# Mutating a helical minibinder against a DUF1033 family protein

The target was a DUF1033 family protein with this sequence: MYEVITIRTEYEGWWLFDDLWDYVTELNRFSTLEETEIYYNEQLNKLRKKFKNELVGKYNIHAFYNNCELIYCEDCDDDIQIFHSLIVFKDKQVITMEL

The starting design was a 92-residue minibinder: SAAPVKYVAGPILPRLMKEARKAGSPDAKAFLELLKEMMEVVKTENVTLEELREFLMKAAEEVLGPELRKKMKAKIEKMIKGGEEELALRAQ

The predicted pose of the binder on its target:
């Protein structure tokens, strides 16, 4: 079973911190890789229209952000960039999408 | 080979601060204060990933009780490994 998620976090999604599932903003499940790839590419296009900036990191995970979407971290005494990252899992294991 | 630590300290330090605040014990609060000091250092000085690792491990060893120390050192090792991978990726 494939899961395509978008997470909204204070870090790029490829860090894969253990609480990432608490920050899921969109989730879809598919039984085949083909269905998953179609949806994944649709989501990439959607996120590219919504966000000005895009980074790609480990596992070919894409993280999107707008410079103005920040959250104040009182312990840091500074603002932290908010990222929206698209991640794909197969059977709860992160997988790399080549497209 | 010496990509700025700022690309990895931003995910690492706030995460550790959140964990320390969540634990809330006197030793965790002492650790949190050391993390705040390191955050200020990273903002103003060139710090290497190895220097960050050394600081974090020493801080955990010096101020945390045995159980929280073990958990934090494990988290620090994992995050530093992730940071090494991130910096290697950006160097390409």
């Amino acid at each position: 079973m494939y899961e395509v998620i978008t997470i909204r976090t204070e870090y790029e999604g490829w860090w894969l911190f253990d609480d990432l599932w608490d920050y899921v903003t969109e989730l879809n499940r598919f039984s085949t890789l083909e269905e998953t790839e179609i949806y994944y590419n649709e989501q990439l296009n959607k996120l590219r229209k919504k966000f000005k900036n895009e980074l790609v990191g480990k596992y070919n995970i894409h993280a999107f952000y707008n410079n103005c979407e920040l959250i104040y971290c009182e312990d840091c005494d500074d603002d932290i960039q908010i990222f929206h990252s698209l991640i794909v899992f197969k059977d709860k294991q992160v997988i790399t999408m080549e497209l | 080979s010496a990509a700025p630590v700022k690309y990895v300290a931003g995910p690492i330090l706030p995460r550790l601060m959140k964990e320390a605040r969540k634990a809330g014990s006197p030793d965790a609060k002492a650790f949190l204060e050391l993390l705040k000091e390191m955050m200020e250092v990273v903002k103003t000085e060139n710090v290497t990933l190895e220097e960050l690792r050394e600081f974090l491990m020493k801080a955990a060893e010096e101020v945390l009780g045995p159980e929280l120390r073990k958990k934090m050192k494990a988290k620090i090792e994992k995050m530093i490994k992730g940071g090494e991978e991130e910096l290697a990726l950006r160097a390409q």

All structures and outcomes described here were computed predictions, and none was tested at the bench.

The binder lay across an aromatic patch and a strongly acidic surface. On its helix 1, Val8, Pro11 and Ile12 covered target Trp15, while Pro11 and Arg15 leaned on target Phe17. Arg15 also formed a salt bridge with target Asp19. Nearby, binder Pro14 sat against target Cys76 and Ile80, and binder Met17 against target Asp75 and Cys76.

Binder Arg21 and, from helix 2, Lys36 both paired with target Asp75, and binder Lys43 paired with target Asp78. On the binder's helix 4, Met79 met target Phe17, Glu85 paired with target Lys58, and Glu86 hydrogen-bonded to target Trp14.

## 1. R15H+L32H+E86Y

The takeaway for R15H+L32H+E86Y was that predicted binding deteriorated. Binder His15 still touched target Phe17 and Asp19 but lacked the arginine's salt bridge. On helix 2, His32 replaced the leucine's packing against target Asp75 with a hydrogen bond, while binder Tyr86 stayed against target Trp14 without the glutamate's hydrogen bond.

Packing also loosened around binder Pro14, Met17 and Lys36. These losses may have outweighed a new salt bridge from binder Lys75 to target Asp18, though no single mutation could be blamed.

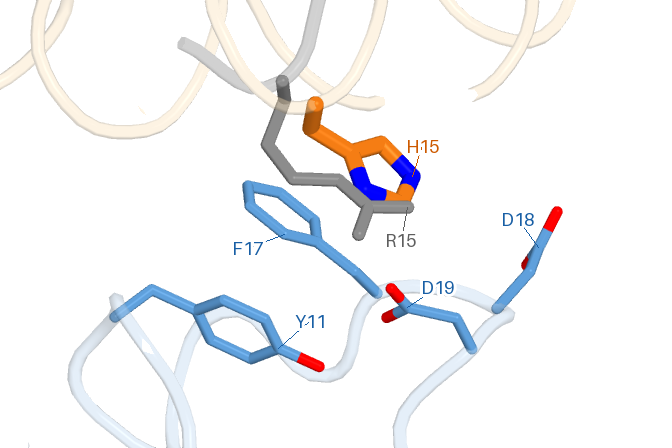
R15H is shown near target Tyr11, Phe17, Asp18 and Asp19, with the old side chain in gray, the new one in orange and target residues in blue. Each close-up shows one of several predicted models, with close polar atoms joined by dashes; only those that persist from model to model count as bonds in the text.

## 2. M39Q

Where M39Q was made, modelled affinity slipped below that of the starting design. Met39, on binder helix 2, had rested against target Cys76, which the glutamine only grazed. Binder Lys43 also lost its hydrogen bond to the backbone of target Asp77 and its packing on target Asp78, although binder Lys75 again found target Asp18. A polar amide was probably a poorer partner for the cysteine than methionine's greasy thioether.

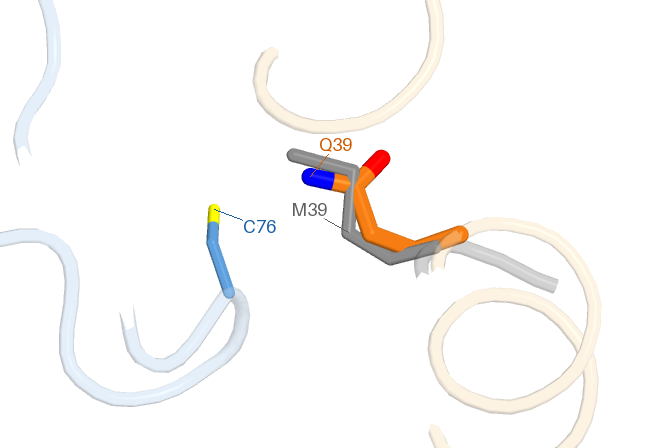
M39Q is shown beside target Cys76.

## 3. P14D

What P14D produced was far weaker predicted binding. The helix 1 proline had nestled against target Cys76 and Ile80, and the mutant could not be placed reliably on the target, so there were no new contacts to read. A carboxylate would plausibly be unwelcome against nonpolar side chains ringed by acids.

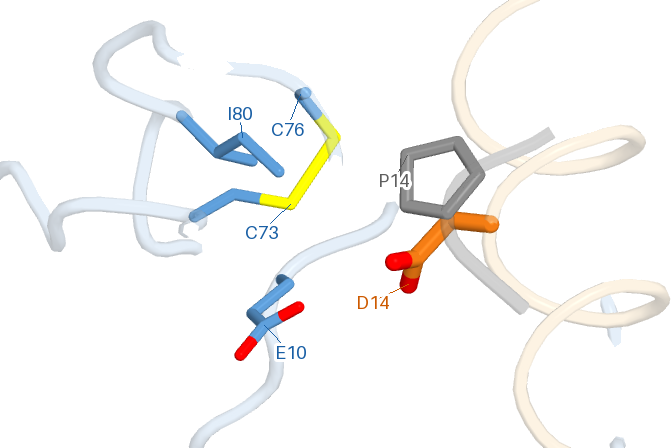
P14D is shown with target Glu10, Cys73, Cys76 and Ile80.

## 4. M17Y

With M17Y on the binder, computed affinity fell sharply relative to the starting design, still the best so far. Met17 had lain along target Asp75 and Cys76, and with tyrosine no trustworthy binding mode emerged. Perhaps the broad, rigid ring could not fit where a flexible chain had.

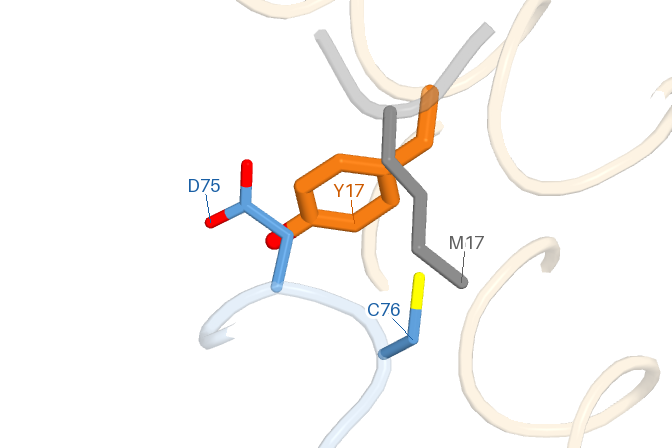
M17Y is shown next to target Asp75 and Cys76.

## 5. R15Q+K36E

For R15Q+K36E, the upshot was that predicted binding held steady. Binder Gln15 kept target Phe17, added target Tyr11 and made a hydrogen bond to target Asp19 in place of the salt bridge. Binder Glu36 put a negative charge beside target Asp75, the lysine's former partner.

New salt bridges, from binder Lys18 to target Glu10 and binder Lys75 to target Asp18, may have helped offset that repulsion. The starting design was retained.

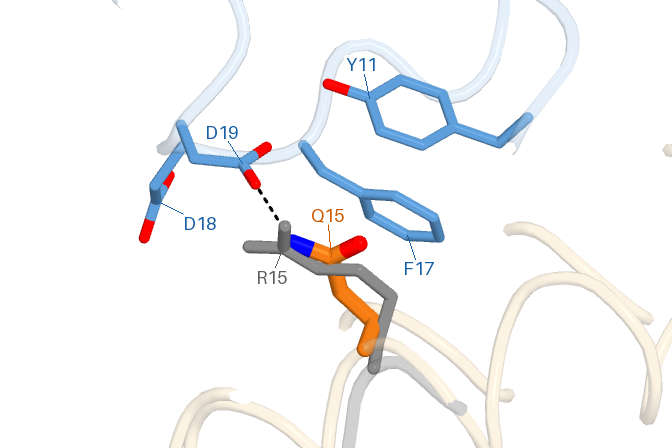
R15Q is shown among target Tyr11, Phe17, Asp18 and Asp19.

## 6. P11A+R15F+M17K

When P11A+R15F+M17K was introduced, expected affinity dropped steeply. All three sites were on binder helix 1, where Pro11 had covered target Trp15 and Phe17, Arg15 had paired with target Asp19, and Met17 had touched target Asp75 and Cys76. The complex was too uncertain to interpret. Lost packing and a lost charge pair were both plausible causes, but could not be separated.

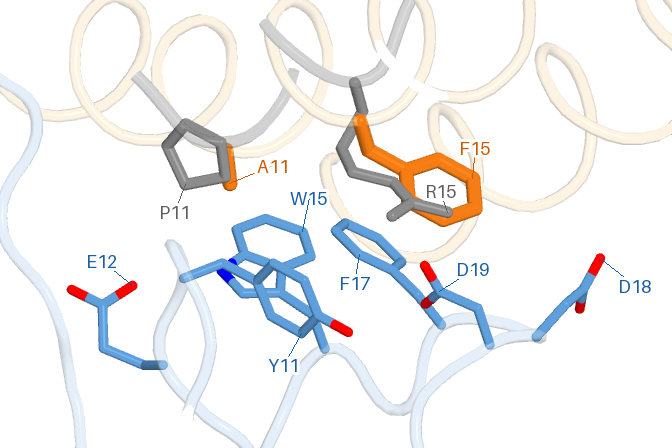
R15F and P11A are shown with target Tyr11, Glu12, Trp15, Phe17, Asp18 and Asp19.

## 7. P14I+M17N

P14I+M17N gave much weaker binding in the prediction. Both original binder residues had touched target Cys76, and the mutant found no dependable placement. Isoleucine branches close to the backbone and may have crowded the site, while asparagine is shorter and more polar than methionine. Either could have been responsible.

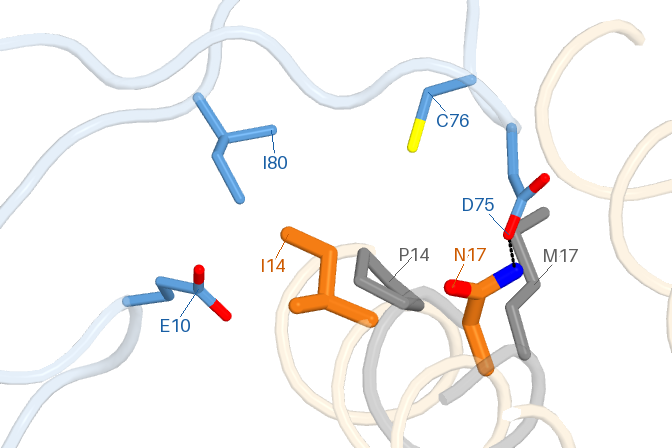
P14I and M17N are shown with target Glu10, Asp75, Cys76 and Ile80.

## 8. P14T+K36Q+E86R

With P14T+K36Q+E86R, modelled affinity decreased greatly against the best design so far. The mutations replaced the binder residues that packed against target Cys76 and Ile80, paired with target Asp75 and hydrogen-bonded to target Trp14, respectively. No credible complex resulted, so contacts could not show which change mattered. Disturbing three helices at once may have left too little to hold the orientation.

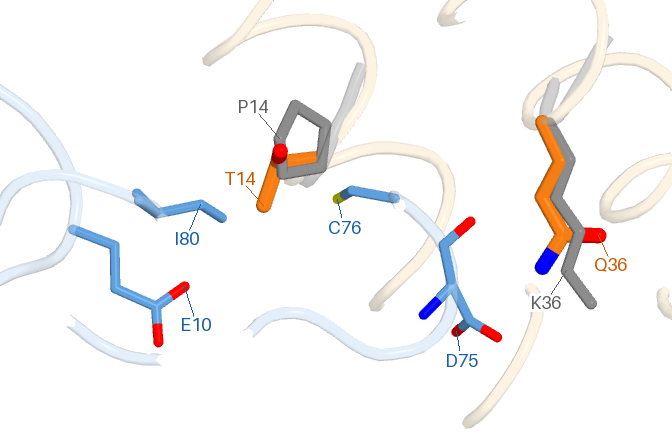
P14T and K36Q are shown with the mutant laid onto the earlier design's pose, near target Glu10, Asp75, Cys76 and Ile80.

## 9. K36T+G82Y

The verdict on K36T+G82Y was that predicted binding deteriorated badly. Threonine could not reproduce the salt bridge from binder Lys36 to target Asp75. Binder Gly82, on helix 4, had just brushed target Trp15, and there may have been no room there for a tyrosine. Both ideas remained conjecture because the mutant had no reliable pose, and the starting design still stood.

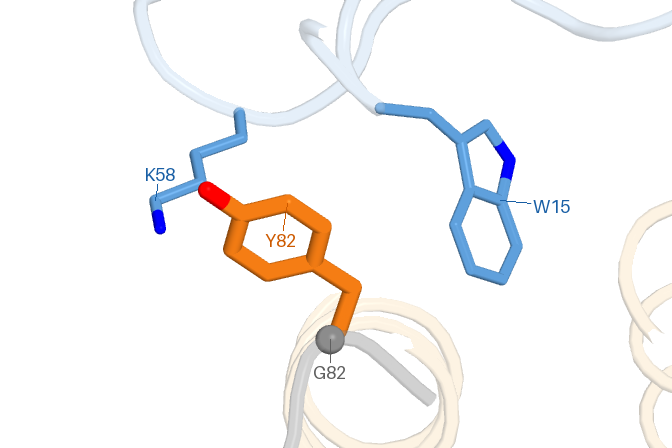
G82Y is shown with target Trp15 and Lys58.

## 10. Y7H

Where Y7H was made, the binder's predicted affinity climbed. Tyr7, on helix 1, had made no lasting contact with the target, and histidine only skimmed target Glu12. Binder Arg21 gained packing against target Asp75, while binder Val8 left target Trp15 and binder Lys43 lost its salt bridge to target Asp78.

A smaller polar ring might suit this acidic edge, but the contacts did not really explain the gain. This mutant became the best design so far.

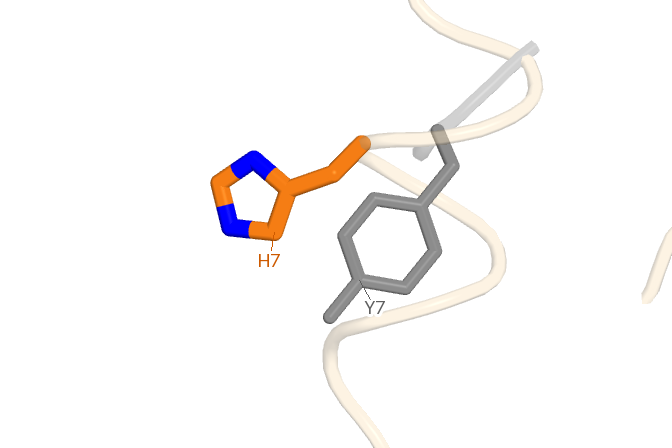
Y7H is shown with no target residue close enough to be drawn.

## 11. P11V+R15Q

Added to Y7H, P11V+R15Q produced tighter computed binding. Binder Val11 covered target Tyr11, Trp15 and Phe17, as the proline had in the Y7H design. Binder Gln15 gave up the arginine's salt bridges to target Asp18 and Asp19, kept target Phe17 and added target Tyr11.

Fitting the aromatic patch may have mattered more here than pairing charges, and valine also restores a backbone NH to the helix. Neither mutation was tried alone, and both were carried forward.

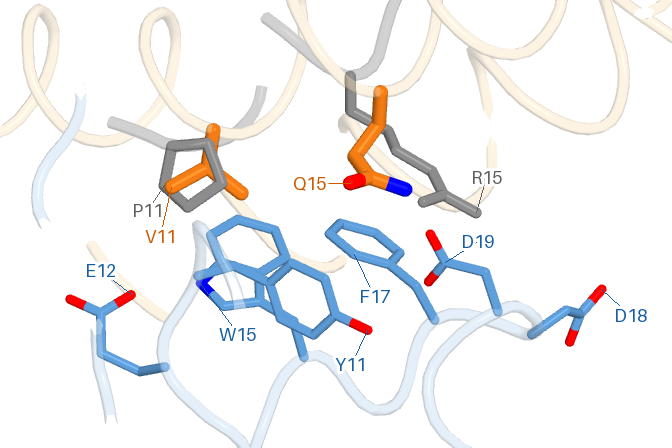
P11V and R15Q are shown against target Tyr11, Glu12, Trp15, Phe17, Asp18 and Asp19.

## 12. H7R+K36E

With H7R+K36E on the binder, expected affinity fell far below the best design so far. Binder His7 had by now formed a hydrogen bond to target Glu12, which arginine turned into a salt bridge, and binder Lys78 gained another with target Asp18. However, binder Glu36 faced target Asp75 with a like charge, and binder Lys43 lost contacts with target Asp77 and Asp78.

Repulsion along helix 2 was a tempting explanation, but K36E had been tolerated in mutant 5, so Arg7 or the changed background probably mattered too.

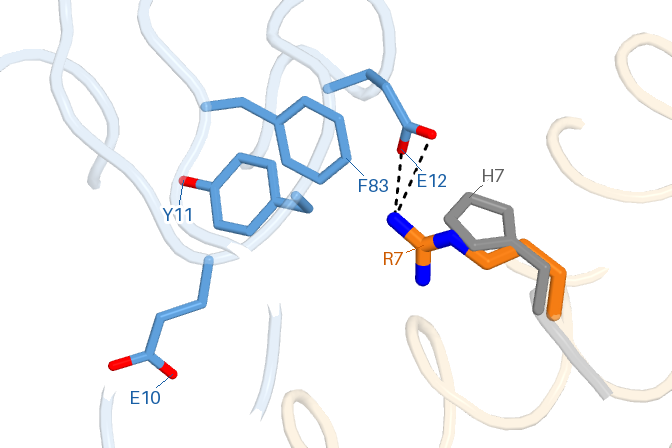
H7R is shown with target Glu10, Tyr11, Glu12 and Phe83.

## 13. I12G+K36L

The result for I12G+K36L was a severe deterioration in modelled binding. Glycine removed the contact between binder Ile12 and target Trp15, and binder Leu36 touched target Asp75 without a salt bridge. Binder Pro14 also came away from target Cys76 and Ile80. Glycine's flexibility may have unsettled helix 1, though the lost charge pair could also have contributed.

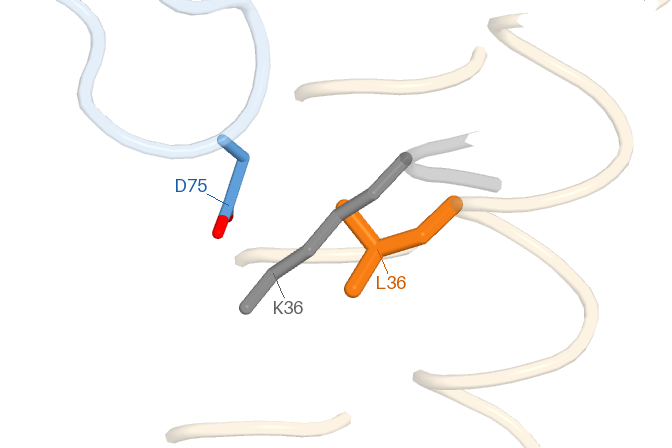
K36L is shown beside target Asp75.

## 14. K43R

Where K43R was made, predicted affinity was preserved. Like lysine, arginine reached from binder helix 2 to hydrogen-bond with the backbone of target Cys76 and Asp77, and it exchanged packing on target Asp78 for a salt bridge. Either long cationic donor seemed to serve, and Lys43 stayed.

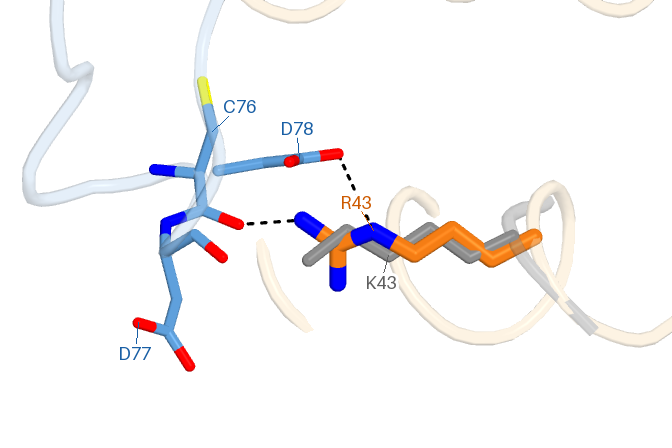
K43R is shown with target Cys76, Asp77 and Asp78.

## 15. P14R+M79Y+E86D

What P14R+M79Y+E86D yielded was tighter predicted binding. Binder Arg14 kept the proline's packing on target Cys76 and Ile80 and added a hydrogen bond to the backbone of target Glu10. A nonpolar stem with a positive tip would suit that acid-ringed site.

On binder helix 4, Tyr79 took over the methionine's contact with target Phe17, and Asp86 kept the hydrogen bond to target Trp14, though close to the like charge of target Glu12. Binder His7 gained target Phe83, while binder Gln15 and Met17 lost target Tyr11 and Asp75, respectively. The gain belonged to the three mutations jointly, and all were kept.

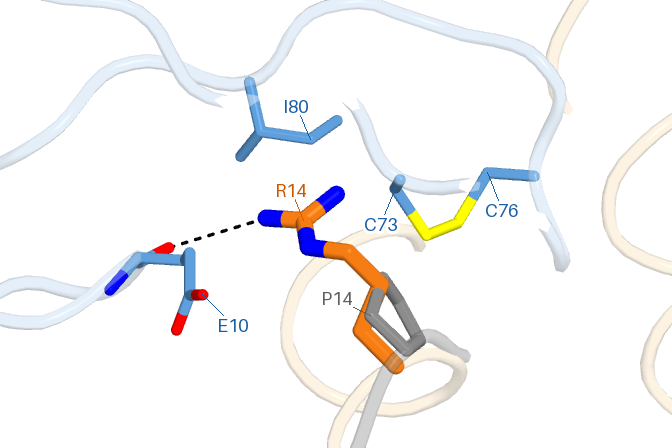
P14R is shown with target Glu10, Cys73, Cys76 and Ile80.

## 16. K71E+Y79M

With K71E+Y79M, computed affinity roughly matched the best design so far. Position 71, on binder helix 4, made no persistent target contact as either residue, and the restored Met79 lay against target Phe17 as tyrosine had. This suggested that Tyr79 was not essential to the previous gain, unless Glu71 masked its loss. Neither mutation was adopted.

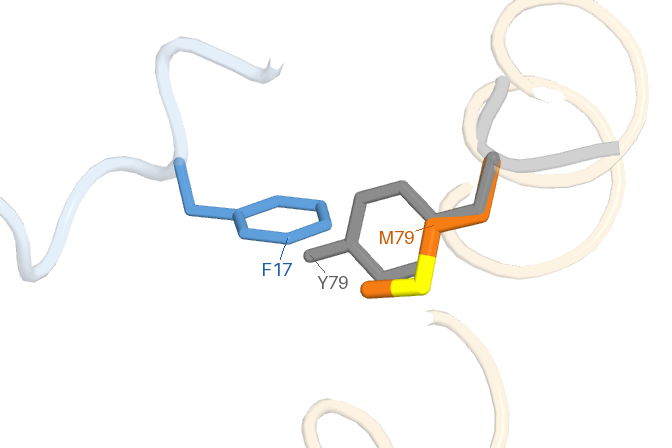
Y79M is shown beside target Phe17.

## The final design and what the target wants

The best design overall was mutant 15, which carried Y7H+P11V+P14R+R15Q+M79Y+E86D and was predicted to bind far better than the start.

Its sequence was: SAAPVKHVAGVILRQLMKEARKAGSPDAKAFLELLKEMMEVVKTENVTLEELREFLMKAAEEVLGPELRKKMKAKIEKYIKGGEEDLALRAQ

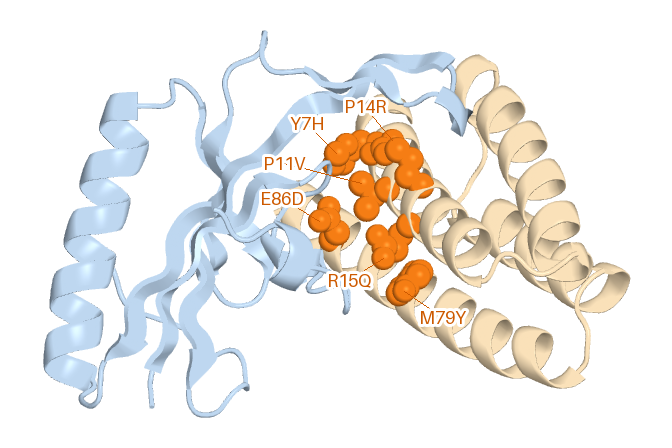
The whole final complex is shown with the target in pale blue, the binder in pale orange and side chains that differ from the start as orange spheres.

The predictions favored a binder whose helix 1 covered the target's Tyr11, Trp15 and Phe17, using aliphatic side chains at positions 8, 11 and 12, with glutamine sufficient at 15. They preferred histidine to tyrosine at binder position 7. At position 14, the best design used arginine to combine packing with a backbone hydrogen bond.

Along the target's Asp75 to Asp78 stretch, the favored designs kept positive residues at binder positions 21, 36 and 43, with lysine or arginine at 43, and methionine at 39. On helix 4, methionine or tyrosine served at 79, and an acid at 86 accepted a hydrogen bond from target Trp14.

The predictions argued directly against binder Asp14, Tyr17 and Gln39. With less certainty, because the mutations came in combinations, they also disfavored isoleucine or threonine at 14, lysine or asparagine at 17, glycine at 12 and tyrosine at 82. Most mutants that gave up Lys36 fared much worse as well, and gaining a salt bridge elsewhere was no guarantee of better predicted binding.